Scientist: The target is a glutaredoxin domain-containing protein from a Chitinophagaceae bacterium, with this sequence: MQIEDPSDKSFTIYSKTNCKYCVLVKGLLDEHKIPFIEINCDEYLSQDKQYFLNFIKEKAGREYKTFPMVFCDGKFVGGFLETERLIMDFDEKVEF

The starting binder is a nanobody, numbered sequentially along its chain: EVQLVESGGGLVQAGGSLRLSCVASGITIRGRLMAWYRQPPGNERDWVATIFRKMTLYADSVKGRFTVSRDNAKNTLYLQMNSLEPEDTATYYCWDETLNIWGQGTLVTVSS

Computed backbone of the complex, before any changes:
Amino acid sequence: MQIEDPSDKSFTIYSKTNCKYCVLVKGLLDEHKIPFIEINCDEYLSQDKQYFLNFIKEKAGREYKTFPMVFCDGKFVGGFLETERLIMDFDEKVEF
Amino acid sequence: EVQLVESGGGLVQAGGSLRLSCVASGITIRGRLMAWYRQPPGNERDWVATIFRKMTLYADSVKGRFTVSRDNAKNTLYLQMNSLEPEDTATYYCWDETLNIWGQGTLVTVSS
């Protein structure tokens, strides 16, 4: 199973079907005119959920099991709230 | 006090080019969520381009012709406008979205 890596030049959102906060984080970025890449993970979860979660753990540098999994410039951000904080805080130099 | 000051507007013939500057003071603009908007005469203010870190997005009407960029050393946001058309005539505004602060605007007039 080959899972797409996070983009090193944009936001990457790992999403799944029937995910409220996946819809909300896409809406947040759209509202602010910030481009992103969406990777729907339904097929990954269907094939091997633990392998997918291990992939995310490796890329994020910690265990993270909740959708969406958001990356910015290849670095892990978190979910909706962490993404909102990243784009709206006064001093956006701080990485998570 | 945070201020954004646009400059570089003027009269240009269709097909020409112009670069707008937005100089920020009281805030460091590196990486910040910022945008250019424009207001054609007698119309509402329209979105033109957005920048966040190095990510950019453009309105369809300007894509391929306009480029937004940021010079962190000069604390300045730029809008490079190429292949200008009369429909690009407007007052152009710089916006810091996080603080909801606008500049005063700079007028661009494109003649046929």
């Amino acid at each position: 199973m080959q899972i797409e890596d996070p983009s090193d030049k944009s936001f990457t959102i790992y999403s799944k079907t029937n995910c409220k906060y996946c819809v909300l984080v896409k809406g947040l970025l759209d509202e602010h005119k910030i481009p992103f890449i969406e990777i729907n993970c339904d097929e990954y979860l269907s094939q091997d959920k633990q392998y997918f979660l291990n992939f995310i753990k490796e890329k994020a540098g910690r265990e993270y099991k909740t959708f969406p999994m958001v990356f910015c410039d290849g670095k892990f951000v978190g979910g909706f709230l962490e993404t909102e904080r990243l784009i709206m805080d006064f001093d956006e130099k701080v990485e998570f | 006090e945070v201020q954004l000051v646009e400059s570089g507007g003027g009269l240009v013939q269709a097909g020409g080019s112009l670069r707008l500057s937005c100089v920020a003071s009281g805030i460091t603009i590196r990486g910040r969520l910022m945008a250019w908007y424009r207001q054609p005469p007698g119309n509402e203010r329209d979105w033109v381009a957005t920048i966040f870190r190095k990510m950019t997005l453009y309105a369809d009407s300007v894509k391929g012709r306009f480029t937004v960029s940021r010079d962190n050393a000069k604390n300045t946001l730029y809008l490079q406008m190429n292949s200008l058309e009369p429909e690009d005539t407007a007052t152009y505004y710089c916006w810091d979205e996080t603080l909801n602060i606008w500049g005063q605007g700079t007028l661009v007039t494109v003649s046929s």

Where does it sit on the target?

Colleague: The structures and binding effects here are all computed, not measured. The nanobody covers the target's H32 to P35 stretch, the nonpolar helix residues L86, I87 and M88, and nearby S10, F11, C72 and D73. Each mutant is built on and compared with the best design so far, the incumbent.

Scientist: Take L33H+T50W. The binder's CDR1 residue L33 rests against target H32 and I34, and its framework T50 against target K33. Does this pair strengthen binding?

Colleague: No, predicted binding weakens sharply, and no reliable pose emerges. A polar histidine may suit I34 poorly, or tryptophan may crowd K33, but their effects cannot be separated.

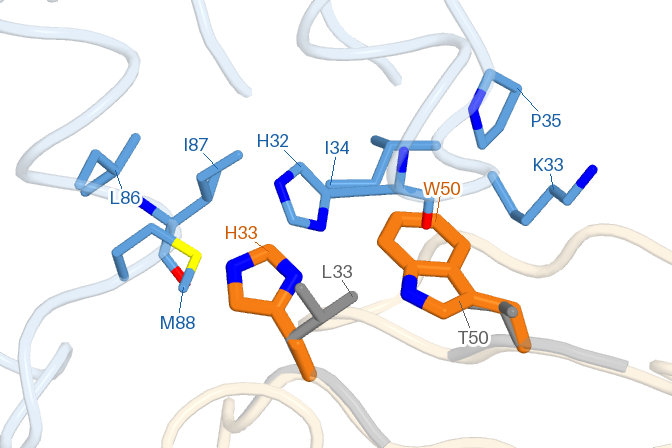
L33H+T50W is overlaid on the earlier pose, with old side chains gray, new ones orange and target residues, including H32, K33 and I34, blue. Only one of the repeated predictions is pictured each time, with dashes for its possible hydrogen bonds; the text counts only contacts that most of the models share.

Scientist: Binder T28, in CDR1, has no lasting contact with the target. Is T28R a help, a hindrance or neither?

Colleague: A hindrance, by prediction. The binder's placement becomes uncertain, and there is no lost contact at this position to explain why.

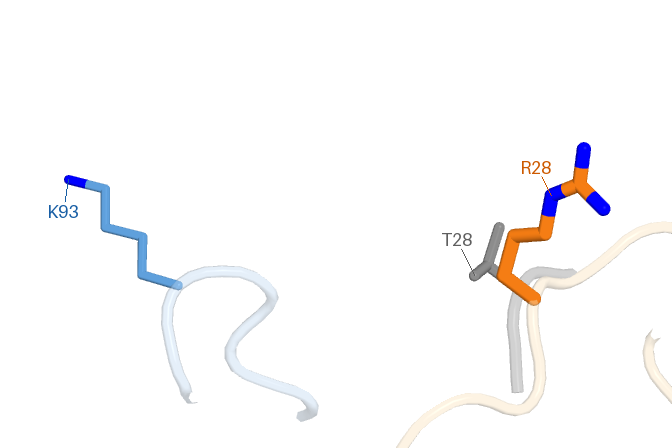
T28R is shown with target K93.

Scientist: T28S+T56E changes that threonine along with CDR2's T56, which only grazes target P35. How would you classify its effect on affinity?

Colleague: Strongly affinity-reducing, as modelled, with no dependable binding geometry. A new negative charge at the interface edge may be unwelcome, though the serine could also be responsible.

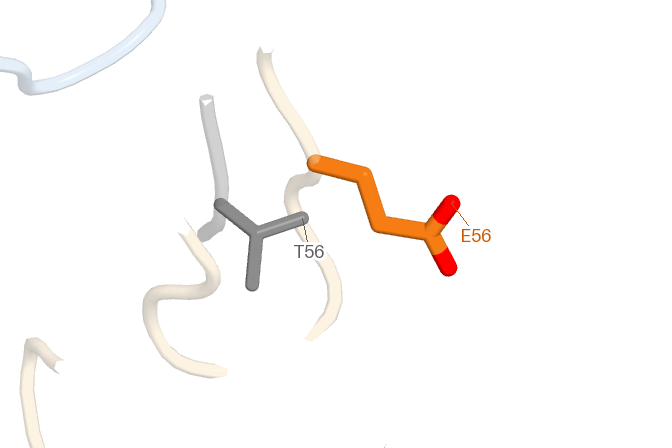
T56E is shown with no target residue near enough to draw.

Scientist: Binder L99, in CDR3, makes no consistent target contact. What would you expect from L99Q?

Colleague: Expect much weaker binding. The mutant cannot be placed with confidence. Perhaps leucine supports the loop's shape in a way polar glutamine cannot, but the contacts leave this unexplained.

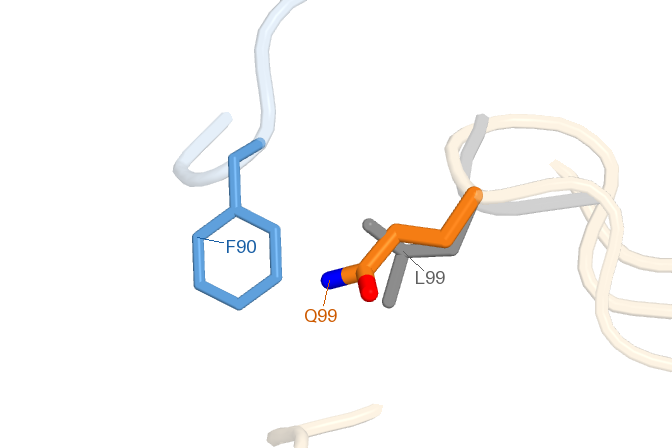
L99Q is overlaid on the earlier pose near target F90.

Scientist: CDR2's F52 nestles against target F11, I34, L86 and I87. Does F52L make the binder stickier?

Colleague: No, it is predicted to be far less sticky, and its pose is unresolved. Leucine is still hydrophobic, so this patch probably needs the size and flat face of the ring to span those side chains. The starting design remains the incumbent.

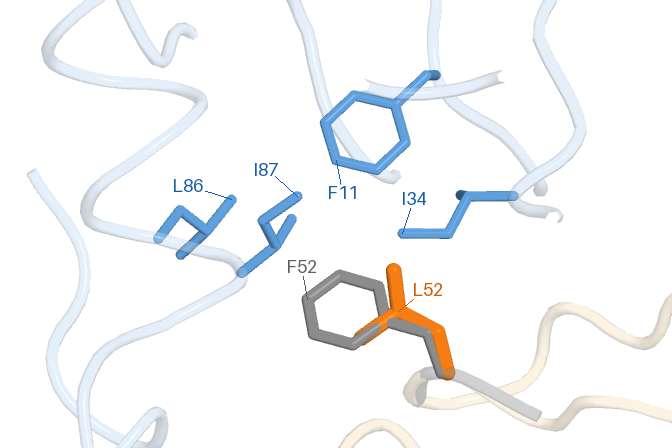
F52L is overlaid on the earlier pose among target F11, I34, L86 and I87.

Scientist: In CDR3, E97 lies against target H32 and hydrogen-bonds to it, while L99 has no regular partner. Does E97D+L99Y bind more strongly than the incumbent?

Colleague: Yes, stronger binding is predicted, and both edits carry forward. D97 keeps the hydrogen bond, and Y99 brushes target D91. The shorter acid may hold that bond with less flexibility to give up, but this mutant alone cannot assign credit.

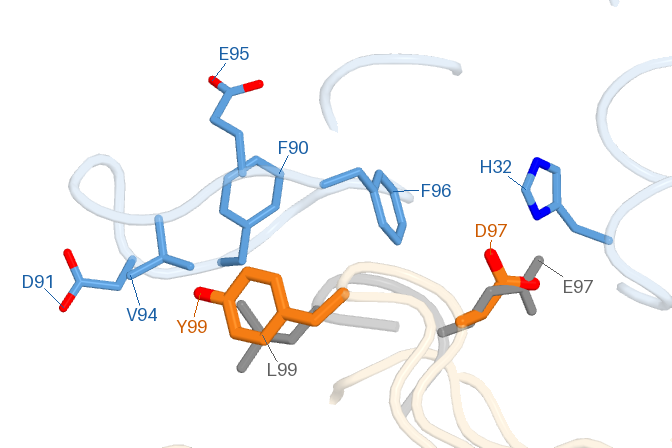
E97D+L99Y is shown with target residues including H32, F90 and D91.

Scientist: D97W replaces the aspartate that now bonds to target H32. What is your verdict?

Colleague: A major hindrance to computed binding, leaving no trustworthy pose. Tryptophan removes the carboxylate that can accept a hydrogen bond from histidine, and its bulk may be hard to fit.

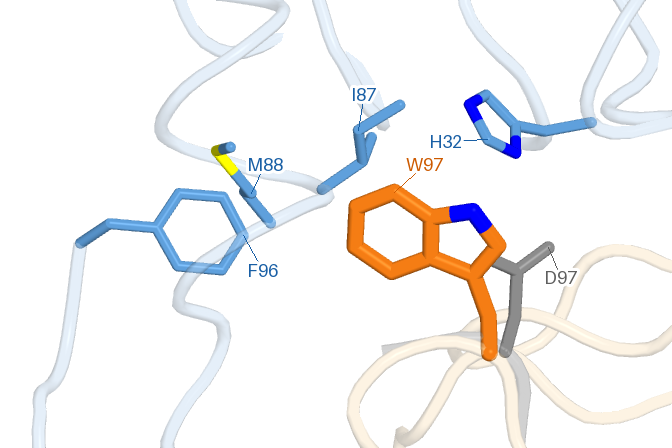
D97W is shown with target H32, I87, M88 and F96.

Scientist: Y99L restores leucine where the binder's tyrosine skims target D91. Is that affinity-enhancing, affinity-reducing or neutral?

Colleague: Affinity-enhancing in the prediction, so it becomes the incumbent. L99 again has no steady target contact, and the reason for the preference is unclear. Still, this design differs from the start only by E97D, which isolates that edit as a predicted gain.

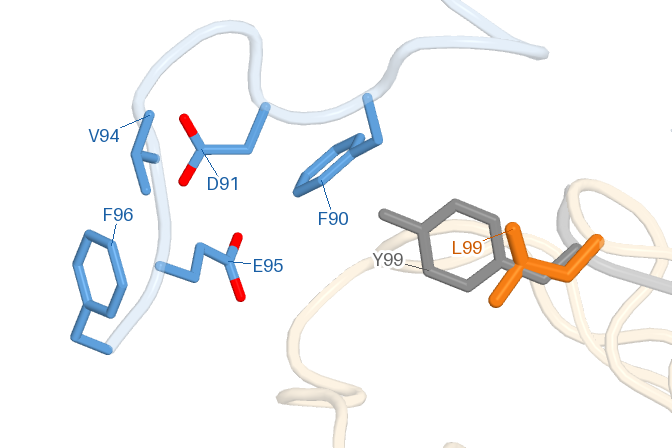
Y99L is shown with target residues including F90, D91 and F96.

Scientist: In this incumbent, binder D97 both presses against target H32 and hydrogen-bonds to it. What should I expect from D97P?

Colleague: Expect weaker binding. Proline makes no lasting target contact, although binder R32 gains a hydrogen bond to the backbone of target D89. That apparently fails to make up for the lost H32 bond, and proline may also constrain CDR3 awkwardly.

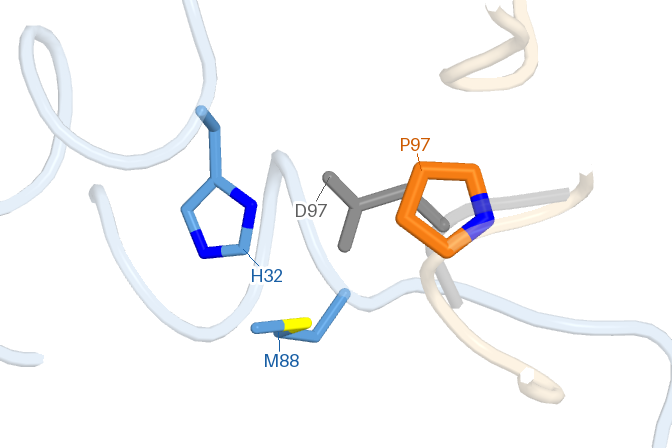
D97P is shown with target H32 and M88.

Scientist: CDR2's K54 has no stable partner on the target. Is the binder stickier with K54H?

Colleague: Yes, stickier as modelled, and the edit is kept. H54 has no stable partner in this mutant either, so direct contacts do not account for the improvement.

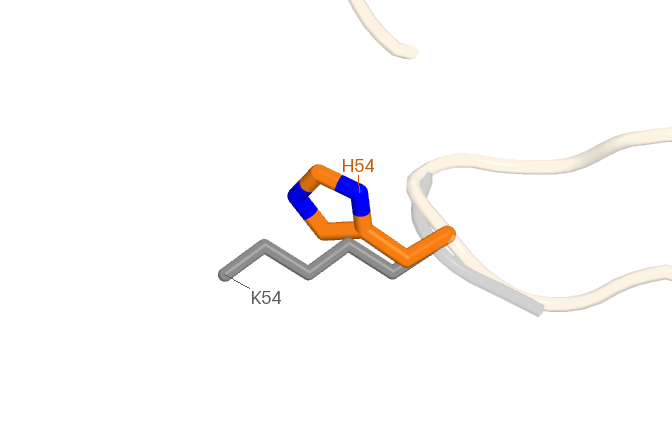
K54H is shown with no target residue within drawing distance.

Scientist: Its neighbor R53 touches target C72 and forms a salt bridge with target D73. Does R53K bring stronger binding?

Colleague: No, predicted binding about matches the incumbent's, so arginine stays. Lysine preserves both interactions and also meets target F90. The positive charge facing D73 seems to matter more than which side chain supplies it.

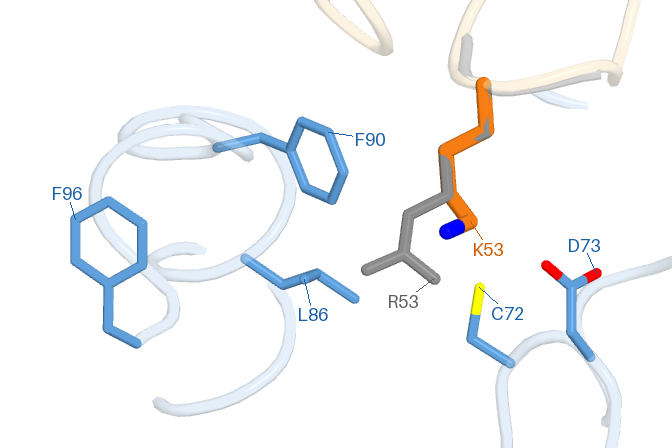
R53K is shown with target residues including C72, D73 and F90.

Scientist: CDR3's T98 leans on target M88. Would T98R help, hinder or do neither?

Colleague: It is predicted to hinder greatly. Arginine forms a hydrogen bond to the backbone of target F90, but the M88 contact disappears. A long, charged side chain is probably a poor substitute for compact packing against methionine, even with an added bond.

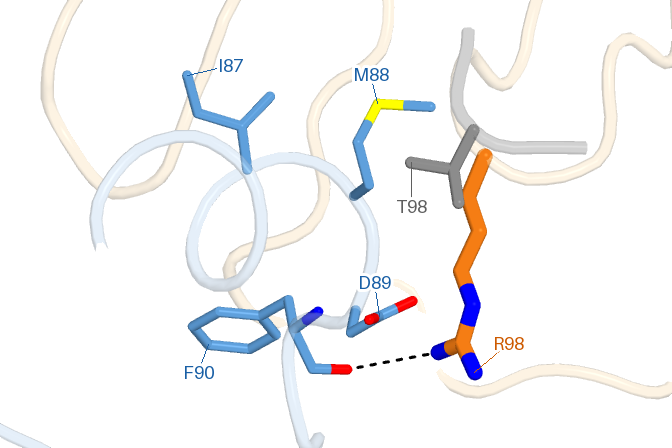
T98R is shown with target I87, M88, D89 and F90.

Scientist: In CDR2, M55 covers target S10, F11 and P35, and L57 lies against target K33 and P35. How do you classify M55T+L57E?

Colleague: Heavily affinity-reducing, by computation, and no convincing pose remains. Threonine shortens one nonpolar side chain and glutamate puts a charge in place of the other. Either could spoil the packing around P35, despite glutamate's possible attraction to K33.

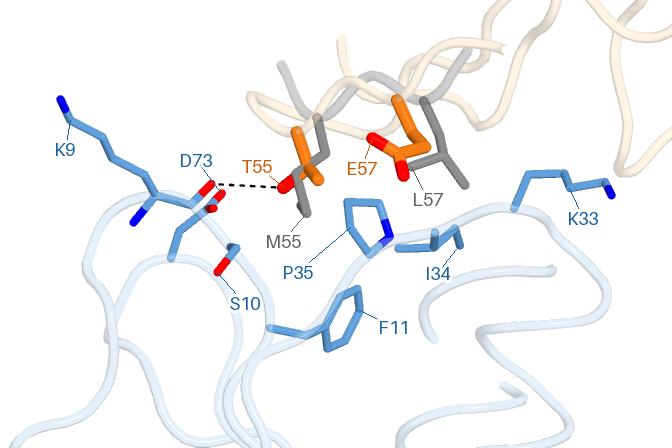
M55T+L57E is shown with target residues including S10, F11, K33 and P35.

Scientist: Binder T28 now rests against target E92, while F52 still meets target F11, I34, L86 and I87. What would you expect of T28V+F52V?

Colleague: Expect far weaker binding, with no well-defined placement. Losing the aromatic ring is a likely cause, given F52L, although a contribution from T28V cannot be excluded.

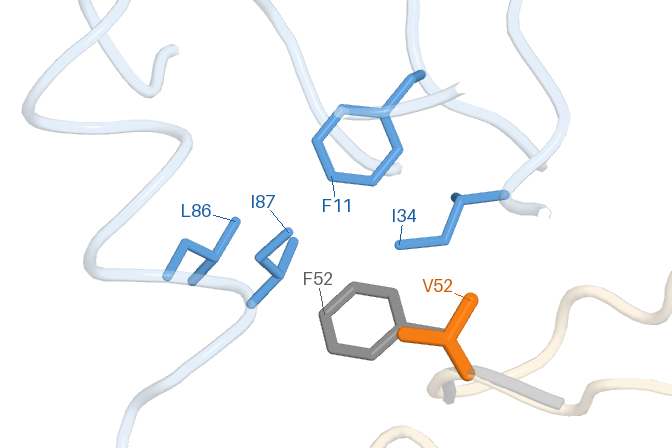
F52V is overlaid on the earlier pose among target F11, I34, L86 and I87.

Scientist: CDR1's R32 just reaches target F90, and binder L99 still lacks a steady contact. Does R32P+L99V make it stickier?

Colleague: No, much less sticky in the prediction, and the pose is unreliable. Proline may distort CDR1, or valine may alter CDR3. The sparse original contacts cannot settle which.

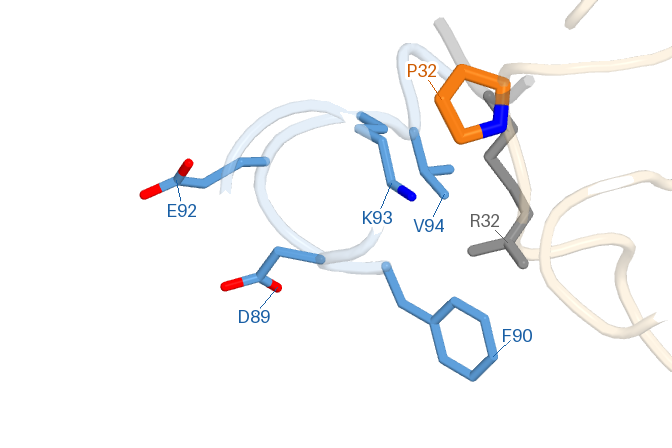
R32P is shown with target residues including D89, F90 and E92.

Scientist: T98V+L99I changes the binder's threonine on target M88 and the unpartnered leucine beside it. Does stronger binding result?

Colleague: Yes, modelled binding strengthens, and both edits are kept. V98 retains the M88 contact, and I99 lightly touches target E92. Valine has threonine's shape with a methyl replacing the hydroxyl, which plausibly suits methionine, but neither edit is isolated.

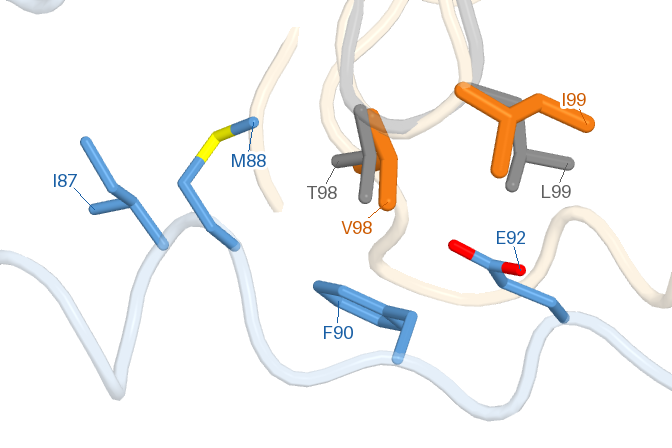
T98V+L99I is shown with target I87, M88, F90 and E92.

Scientist: Which design is best overall?

Colleague: The one carrying K54H+E97D+T98V+L99I, predicted to bind far better than the start: EVQLVESGGGLVQAGGSLRLSCVASGITIRGRLMAWYRQPPGNERDWVATIFRHMTLYADSVKGRFTVSRDNAKNTLYLQMNSLEPEDTATYYCWDDVINIWGQGTLVTVSS

Its interface is confidently modelled. Here binder H54 hydrogen-bonds to target D73 and the backbone of target K9, although neither bond is steady when K54H first appears. Binder R32 and F52 both rest against target F90, and binder R53 lies on target L86 while keeping its salt bridge.

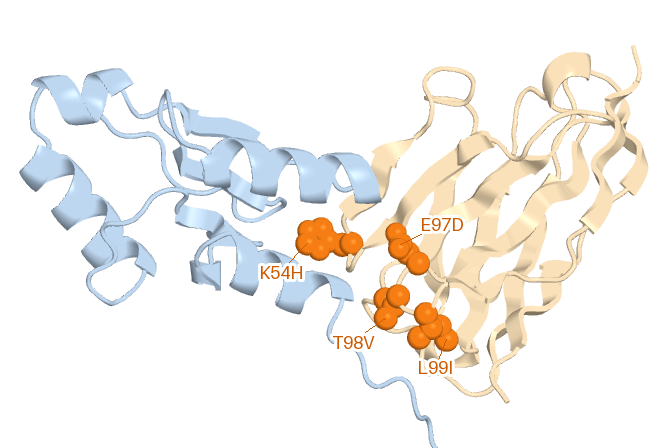
The whole final complex shows the target in pale blue, the binder in pale orange and the side chains changed from the start as orange spheres.

Scientist: So what does this target want from a binder?

Colleague: The predictions favor nonpolar packing supported by well-placed polar groups. That means an aromatic ring at binder position 52 against target F11, I34, L86, I87 and F90, and a compact, uncharged residue at 98 against target M88. They favor a short acid at 97 for target H32, a positive charge at 53 for target D73, and histidine over lysine at 54. Binder L33, W47, T50, M55 and L57 cover the target's H32 to P35 stretch and look worth keeping, though none is changed alone and W47 is untested.

The predictions argue against shrinking binder F52, putting tryptophan or proline at 97, and placing arginine at 98. They also disfavor arginine at 28 and glutamine at 99, so a binder position without a steady target contact is not necessarily free to change.